User: This is a 65-residue minibinder against the Rhizobium nucleotidyl transferase AbiEii toxin, from a type IV toxin-antitoxin system. How does the starting design sit?

Target: MIFDLRVPKDLGAFLRIVAEEMKVAPMLVEKDYWIMHCLYGLQQLEMQFELKGGTSLFKGYRIINRFSEDIDICIEPPEVMGVKTGPNHDKPAHREGRKAFYDWLAETITIDGIKSIERDTEFDNESYRSGGVRLYYAEAIGVRSDLKAGVLLEAGFEPH

Starting design: SKFLKKLNKEELKIVKEMLENSKKIKNKLKEIIKKYPKDSSHYLIGKDYIRDPAFYIKLLERRIN

The predicted pose of the binder on its target:
């Protein structure tokens, strides 16, 4: 049964086995599991995105040469939304459109096993060319962590 | 795609290392689940976890090529 796969007890037991085999903290394996699952879920929603370049790639590399704390992508808004993403689109209406896209993204994402999705406006920049969404899962490991809750999705419109 | 800025030499090195490590993780997960019955929770969760990194590997490959 698919809903049984992510029962915290069963998921936690497996993730601890993986952590032991790979000699990494179990909480990092849990975060990696959900990050990979969310990326796959975005693809299943037919979202058009690519991994960001530049310093964003380096953030992901630090944890265990793959595992990351967040998802950092360039995404293409649906054409029908008329979102203005060019470098000269600085009018208040253009910024409002980009902000509305992030709100729409948080309302539209549906990924199996994700319990709730919220905007994280701490990761919005002033021009709304970057914006944040948090995806929350039921924690299976349940230990103290310096990692922030859920999976952070940072989305922008230009590769870096 | 027009989103994608070409990676510099240092960034390419990092992405190639991430790609190789992702392949190793995927292979390690495959070895782990072989120990469990195919109808067990461990096997089914592991299959799920193997599928997702396969897509991540494709995303990394697109950044290299």
């Amino acid at each position: 049964m698919i809903f049984d796969l992510r029962v915290p007890k069963d998921l936690g037991a497996f993730l601890r086995i993986v952590a032991e085999e790979m000699k990494v903290a179990p909480m990092l394996v849990e975060k990696d599991y959900w990050i990979m699952h969310c990326l796959y879920g975005l693809q299943q929603l037919e979202m058009q995105f690519e991994l960001k370049g530049g310093t964003s790639l380096f953030k992901g590399y630090r944890i265990i040469n793959r595992f990351s704390e967040d998802i950092d992508i360039c995404i293409e808004p649906p054409e029908v939304m008329g979102v203005k993403t060019g470098p000269n689109h600085d009018k208040p209406a253009h910024r409002e459109g980009r902000k509305a896209f992030y709100d729409w993204l948080a309302e539209t994402i549906t990924i199996d096993g994700i319990k709730s999705i919220e905007r994280d406006t701490e990761f919005d920049n002033e021009s709304y060319r970057s914006g944040g969404v948090r995806l929350y899962y039921a924690e299976a490991i349940g230990v103290r962590s310096d990692l922030k809750a859920g999976v952070l999705l940072e989305a922008g419109f230009e590769p870096h | 795609s027009k989103f994608l800025k070409k990676l510099n030499k240092e960034e390419l090195k990092i992405v190639k290392e991430m790609l190789e490590n992702s392949k190793k993780i995927k292979n390690k997960l495959k070895e782990i689940i072989k120990k469990y019955p195919k109808d067990s929770s461990h096997y089914l969760i592991g299959k799920d976890y193997i599928r997702d990194p396969a897509f991540y590997i494709k995303l990394l490959e697109r950044r290299i090529n």

Reply: It lies on the target as two helices. The first passes target F14, V18, E21 and Y61, while the second runs from target L5 and D10 across Y33 and M36 to F49 and L51. Every structure and binding outcome here is computed, not measured. Each mutant is compared with the template, meaning the best design so far.

User: Binder H42 rests against target A13, F14 and I17, and binder Y56 against target M36, L39, L51 and R66. What is the verdict on H42Y with Y56Q?

Reply: Neutral; predicted binding is flat, and the template stays. Y42 keeps the histidine's partners, while Q56 retains only target M36. The contacts don't explain why that loss is tolerated.

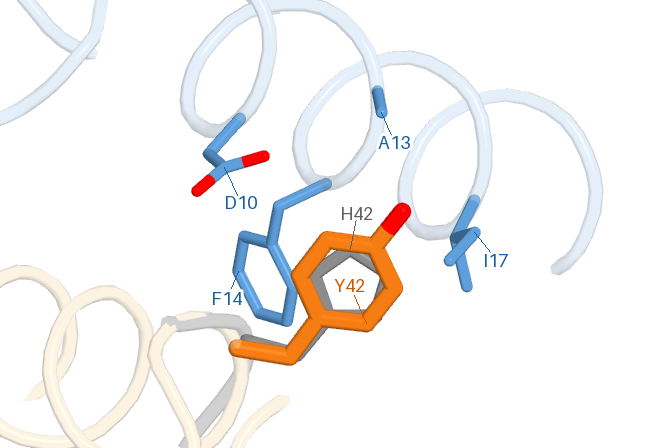
H42Y beside target A13, F14 and I17, with the old side chain gray, the new one orange and target residues blue. Only one of the repeated predictions is pictured each time, with dashes for its possible hydrogen bonds; the discussion ignores those that don't recur across predictions.

User: Binder K35 forms a salt bridge with target E21. What does K35R, together with H42F, do to the strength of the complex?

Reply: It is predicted to strengthen it, so this becomes the template. R35 keeps the bridge, and F42 adds target D10 to the histidine's contacts. Phenylalanine plausibly suits this largely nonpolar patch, though either mutation could be responsible.

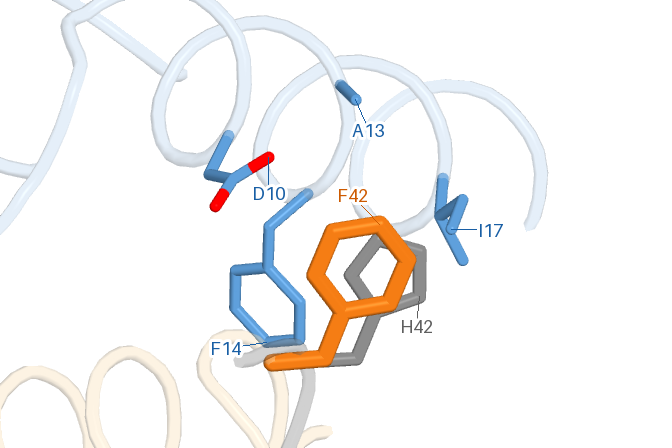
H42F with target D10, A13, F14 and I17.

User: Binder L29 touches target F14 and V18, and binder F55 touches target L39, Y40, Q43 and F49. Is the L29M, F55L mutant stronger or weaker?

Reply: Much weaker in the prediction. M29 keeps its neighbors, but L55 no longer reaches target F49. The aromatic ring may be needed to span that site, although methionine could share the blame.

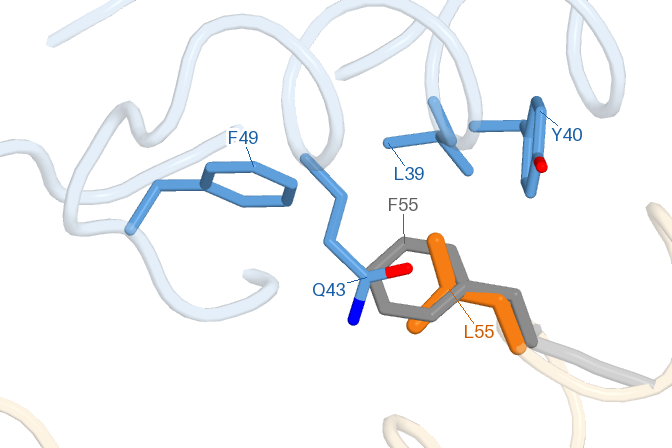
F55L among target L39, Y40, Q43 and F49.

User: Binder D52 lies against target M36 and H37, hydrogen bonding to the latter. Does D52N compromise binding?

Reply: No, it improves predicted binding and is carried forward. N52 still touches both residues but now hydrogen bonds to the backbone of target Y33. Unlike aspartate, asparagine can donate a bond to a backbone carbonyl, which probably helps here.

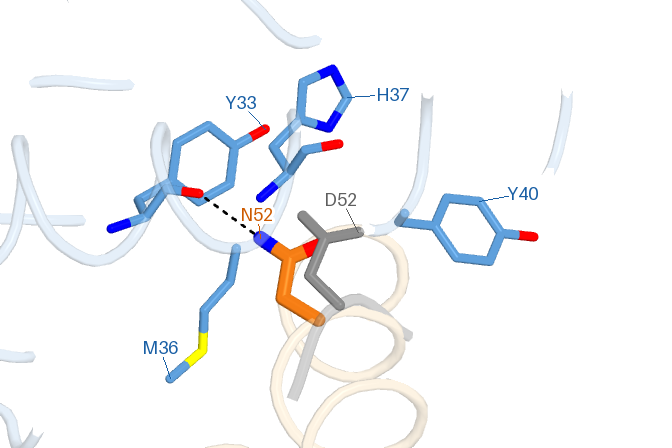
D52N beside target Y33, M36 and H37.

User: Is N52S, which replaces that asparagine, worse at binding than the template?

Reply: Yes, it is predicted to be worse. S52 touches only target M36, apparently being too short to keep the backbone bond or reach target H37.

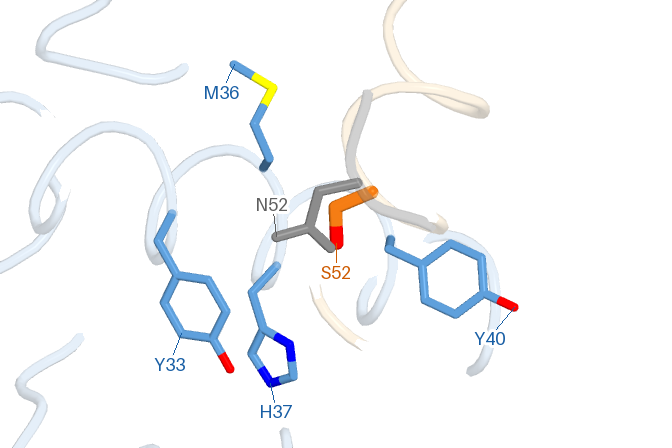
N52S beside target Y33, M36 and H37.

User: Binder I33 leans on target F14. How would you judge I33F combined with N52I, at the same asparagine?

Reply: Unfavorable; modelled binding goes down. F33 still meets target F14, and I52 fits against target Y33, M36 and H37, but its side chain cannot hydrogen bond. As with serine, the missing bond is a likely cost, though I33F is not tested separately.

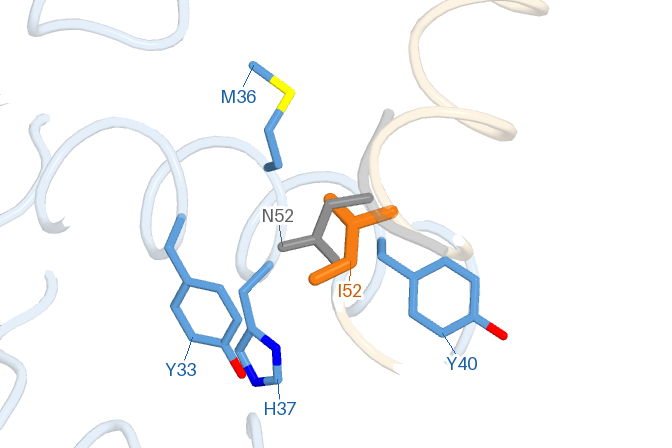
N52I beside target Y33, M36 and H37.

User: In the binder's opening loop, F3 contacts target E50, C74, I75 and E76, and K5 contacts target P159. How do F3R and K5L affect the complex?

Reply: Predicted strength hardly changes, so neither is kept. R3 only grazes target P159, and L5 meets target H160. Binder K2 gains a hydrogen bond to the backbone of target F157, so the loop may simply find another resting place.

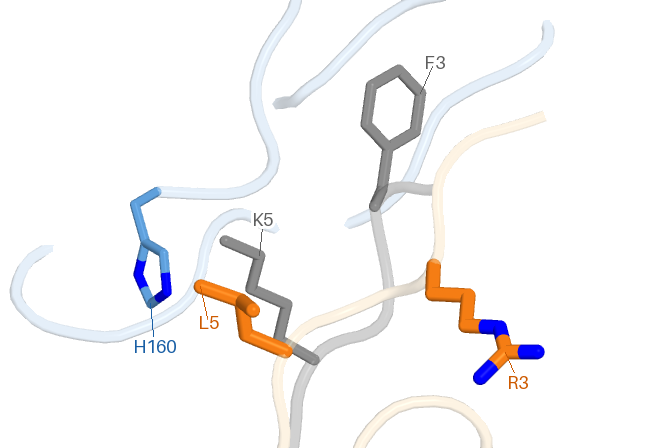
F3R and K5L near target H160, with the old binder overlaid on the new pose.

User: Binder D48 touches target L5 and pairs with target R6, while binder Y49 nestles against target F14, L15 and Y33. Does D48E with Y49R bind more strongly or more weakly?

Reply: Far more weakly, as modelled. E48 loses the salt bridge and just brushes target H37. R49 hydrogen bonds to target Y33 and touches H37, but leaves target F14 and L15. Losing both an ion pair and hydrophobic packing could explain the drop.

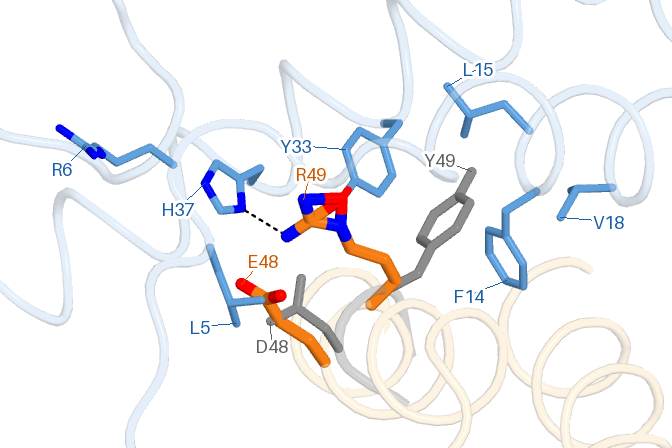
D48E and Y49R around target R6, F14, L15, Y33 and H37.

User: Binder Y56 currently covers target M36, L39 and L51. Does Y56Q harm binding when that same Y49 also changes, through Y49E?

Reply: Yes, predicted binding suffers badly. E49 keeps only target Y33, and Q56 only target M36. Since Y56Q was tolerated earlier, suspicion falls on the charge at binder position 49, although the background differs.

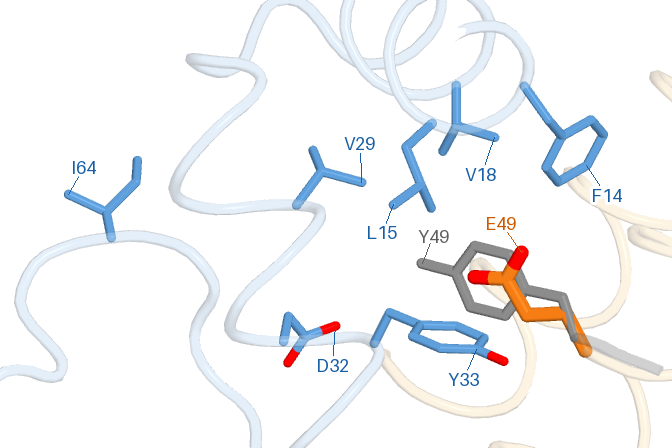
Y49E near target F14, L15 and Y33.

User: Binder E10 makes only glancing contact with target F58. Is E10L a poorer binder than the template?

Reply: No, it is predicted to be equivalent, and is not adopted. L10 settles against target F58, but this extra nonpolar contact seems to add little.

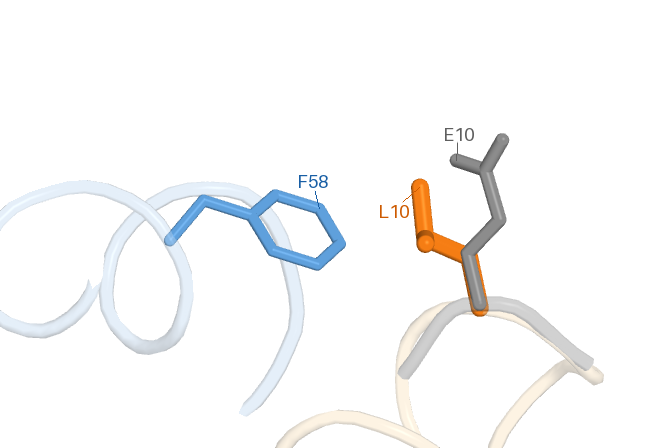
E10L next to target F58.

User: Binder K16 has no consistent partner, and binder M18 rests on target L57 and Y61. What verdict do K16Q and M18D get?

Reply: Favorable; computed binding goes up, and both enter the template. Q16 still has no regular contact. D18 lies against target G54 and S56, hydrogen bonding to the backbone of T55 and S56 and to the S56 side chain. A carboxylate suits a loop offering backbone NH groups and a hydroxyl, so D18 is the likelier contributor, though it is not isolated.

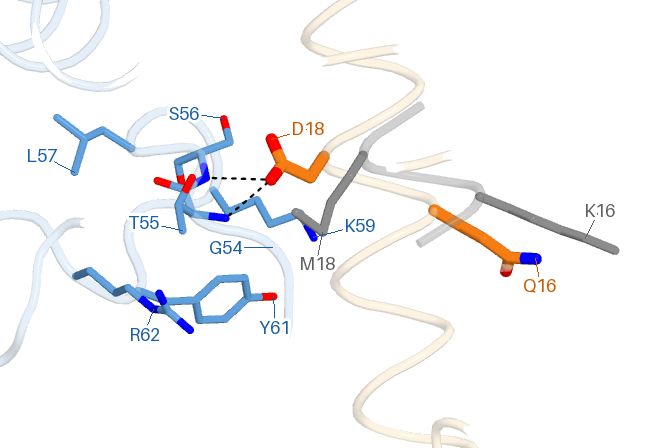
M18D and K16Q by target G54, T55, S56, L57 and Y61.

User: Binder I25 touches target F58, and binder Y49 still sits on target F14, L15 and Y33. What do I25L and Y49F do to binding strength?

Reply: Nothing notable is predicted, and the template stands. L25 only skims target V18, M22, D32 and M36. F49 keeps the tyrosine's partners, suggesting that the ring matters more than the hydroxyl.

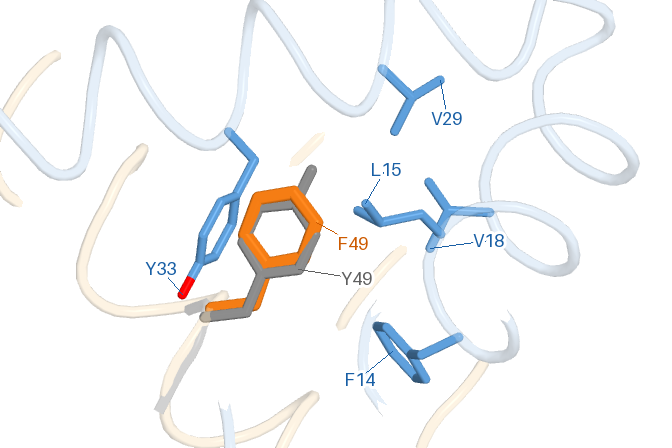
Y49F among target F14, L15 and Y33.

User: Binder K5 now lacks a stable contact. With K5R accompanying Y49F at that same site, is the mutant stronger or weaker?

Reply: Weaker, by prediction. R5 scarcely reaches target E158, while F49 keeps its partners and adds target L11. Elsewhere, binder L29 leaves target F14 and binder R51 loses a hydrogen bond to target Y40. Y49F was tolerated alongside I25L, so the cause is unclear.

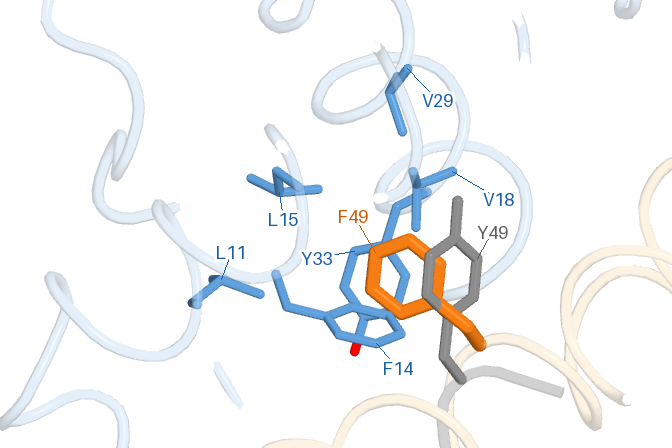
Y49F with target L11, F14, L15 and Y33.

User: Binder I45 fits among target L5, D10, L11 and F14, next to the Y49 site. Is binding compromised by I45M with Y49M?

Reply: Yes, the models show it weakening. M45 loses target L5, while M49 keeps the tyrosine's contacts. Binder K28 also loses its salt bridge to target E21. Flexible methionines may fill this surface less snugly than a branched chain and a ring.

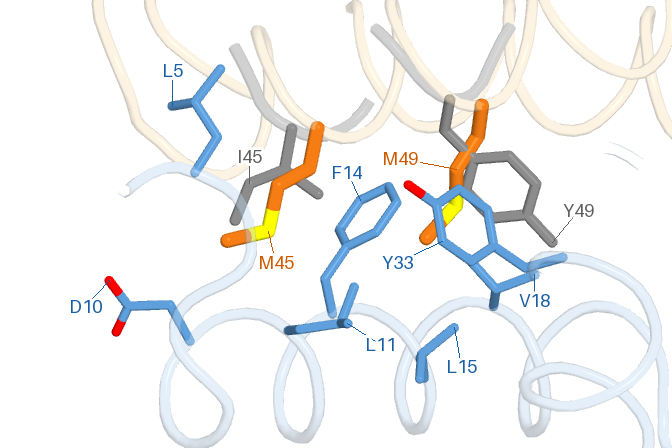
I45M and Y49M near target L5, L11, F14, L15 and Y33.

User: Binder D18 bonds to target T55 and S56. Binder Y56 now bonds to target T55 too, besides covering M36, L39 and L51. Is D18N with Y56Q worse than the template?

Reply: Yes, predicted binding is worse, and the pose shifts. N18 bonds to the backbone of target L57 instead, and Q56 touches target M36 and Y61. Both lose their hold on target T55, a plausible cost that cannot be divided between them.

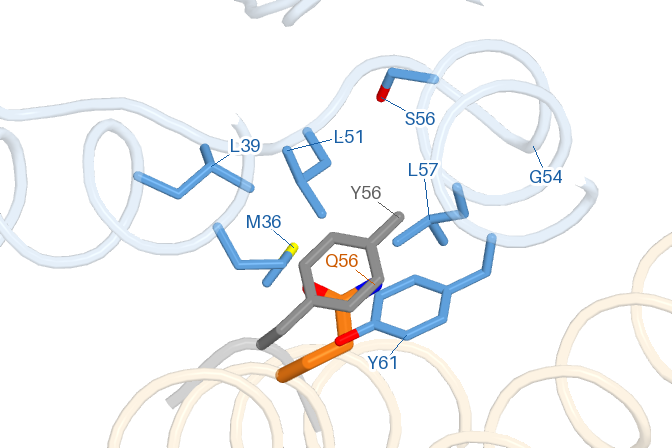
Y56Q near target M36, L39, L51 and Y61.

User: Binder D18 holds that loop, and binder N52 bonds to the backbone of target Y33. What is your call on D18M with N52S?

Reply: Unfavorable; expected binding falls. M18 makes only faint contact with target L57, and S52 keeps just target M36. Both sets of hydrogen bonds disappear, but N52S already lowered predicted binding alone, so the share due to D18M is uncertain.

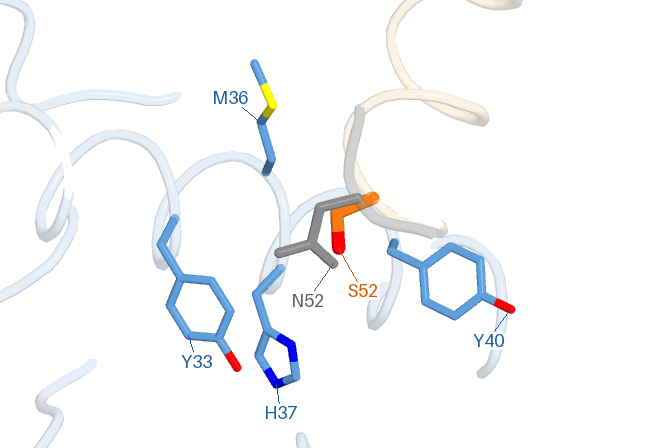
N52S alongside target Y33, M36 and H37.

User: Binder I32 contacts target F14, I17, V18 and E21, and binder L60 contacts target L51. What happens to the complex with I32Y and L60I?

Reply: It is predicted to weaken sharply, and the binder takes a different pose. Y32 meets target D10, F14 and I17, while I60 has no lasting contact. Tyrosine may be too bulky for the original fit, but either mutation could contribute.

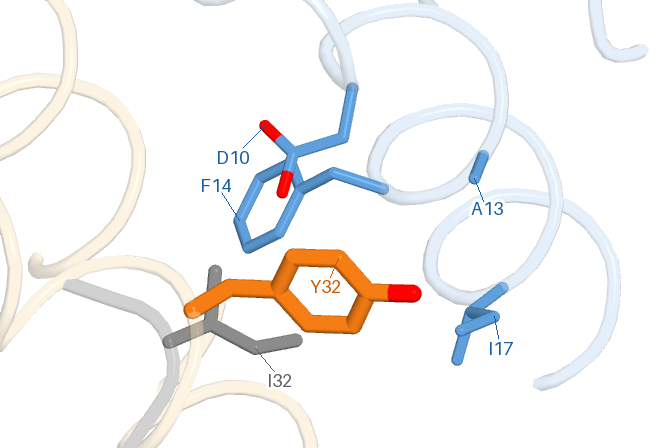
I32Y near target D10, F14 and I17, with the old binder overlaid on the new pose.

User: Binder K13 has no regular partner, and binder L44 just grazes target L5. Is the K13Q, L44V mutant stronger or weaker?

Reply: Neither; it is predicted to be on par, so the template stays. Q13 brushes target R62. V44 gains contact with target L5 as binder I45 loses it, perhaps an even trade.

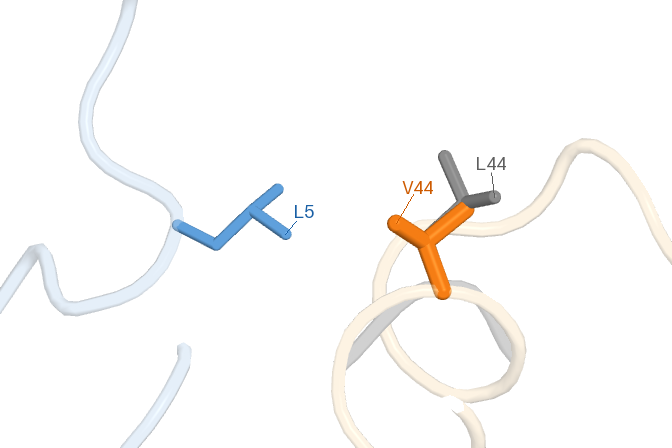
L44V next to target L5.

User: Which design comes out best?

Reply: The one carrying K16Q, M18D, K35R, H42F and D52N. Its predicted binding is far better than the start's, and its interface is modelled with confidence.

Final design: SKFLKKLNKEELKIVQEDLENSKKIKNKLKEIIKRYPKDSSFYLIGKDYIRNPAFYIKLLERRIN

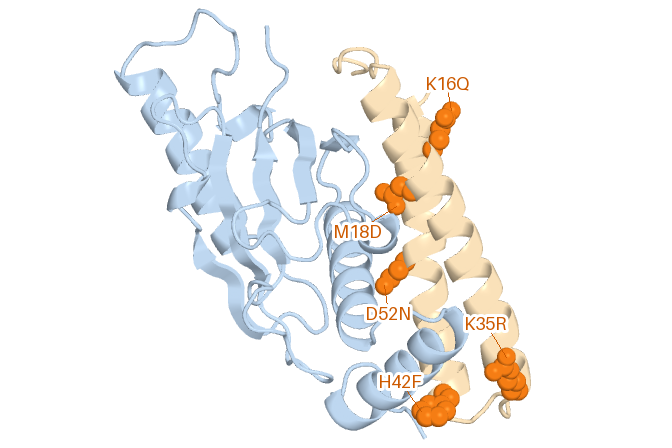
The final complex, with the target pale blue, the binder pale orange and the changed side chains as orange spheres.

User: What does this target want from a binder?

Reply: The predictions favor nonpolar cover around target F14, supplied by binder L29, I32, I33, F42, I45 and an aromatic ring at position 49. Binder F55, Y56, L59 and L60 cover the patch around target L39, F49 and L51.

They also favor well-placed polar groups: binder N52 for the backbone of target Y33, and binder D18 for the loop at target T55 and S56. Binder R35 and D48 supply opposite charges for target E21 and R6.

Avoid serine or isoleucine at binder position 52. Charge at 49, a smaller side chain at 55 and extra bulk at 32 also look risky, although each comes paired with another mutation. Added contacts at binder positions 10 and 44 bring no predicted gain.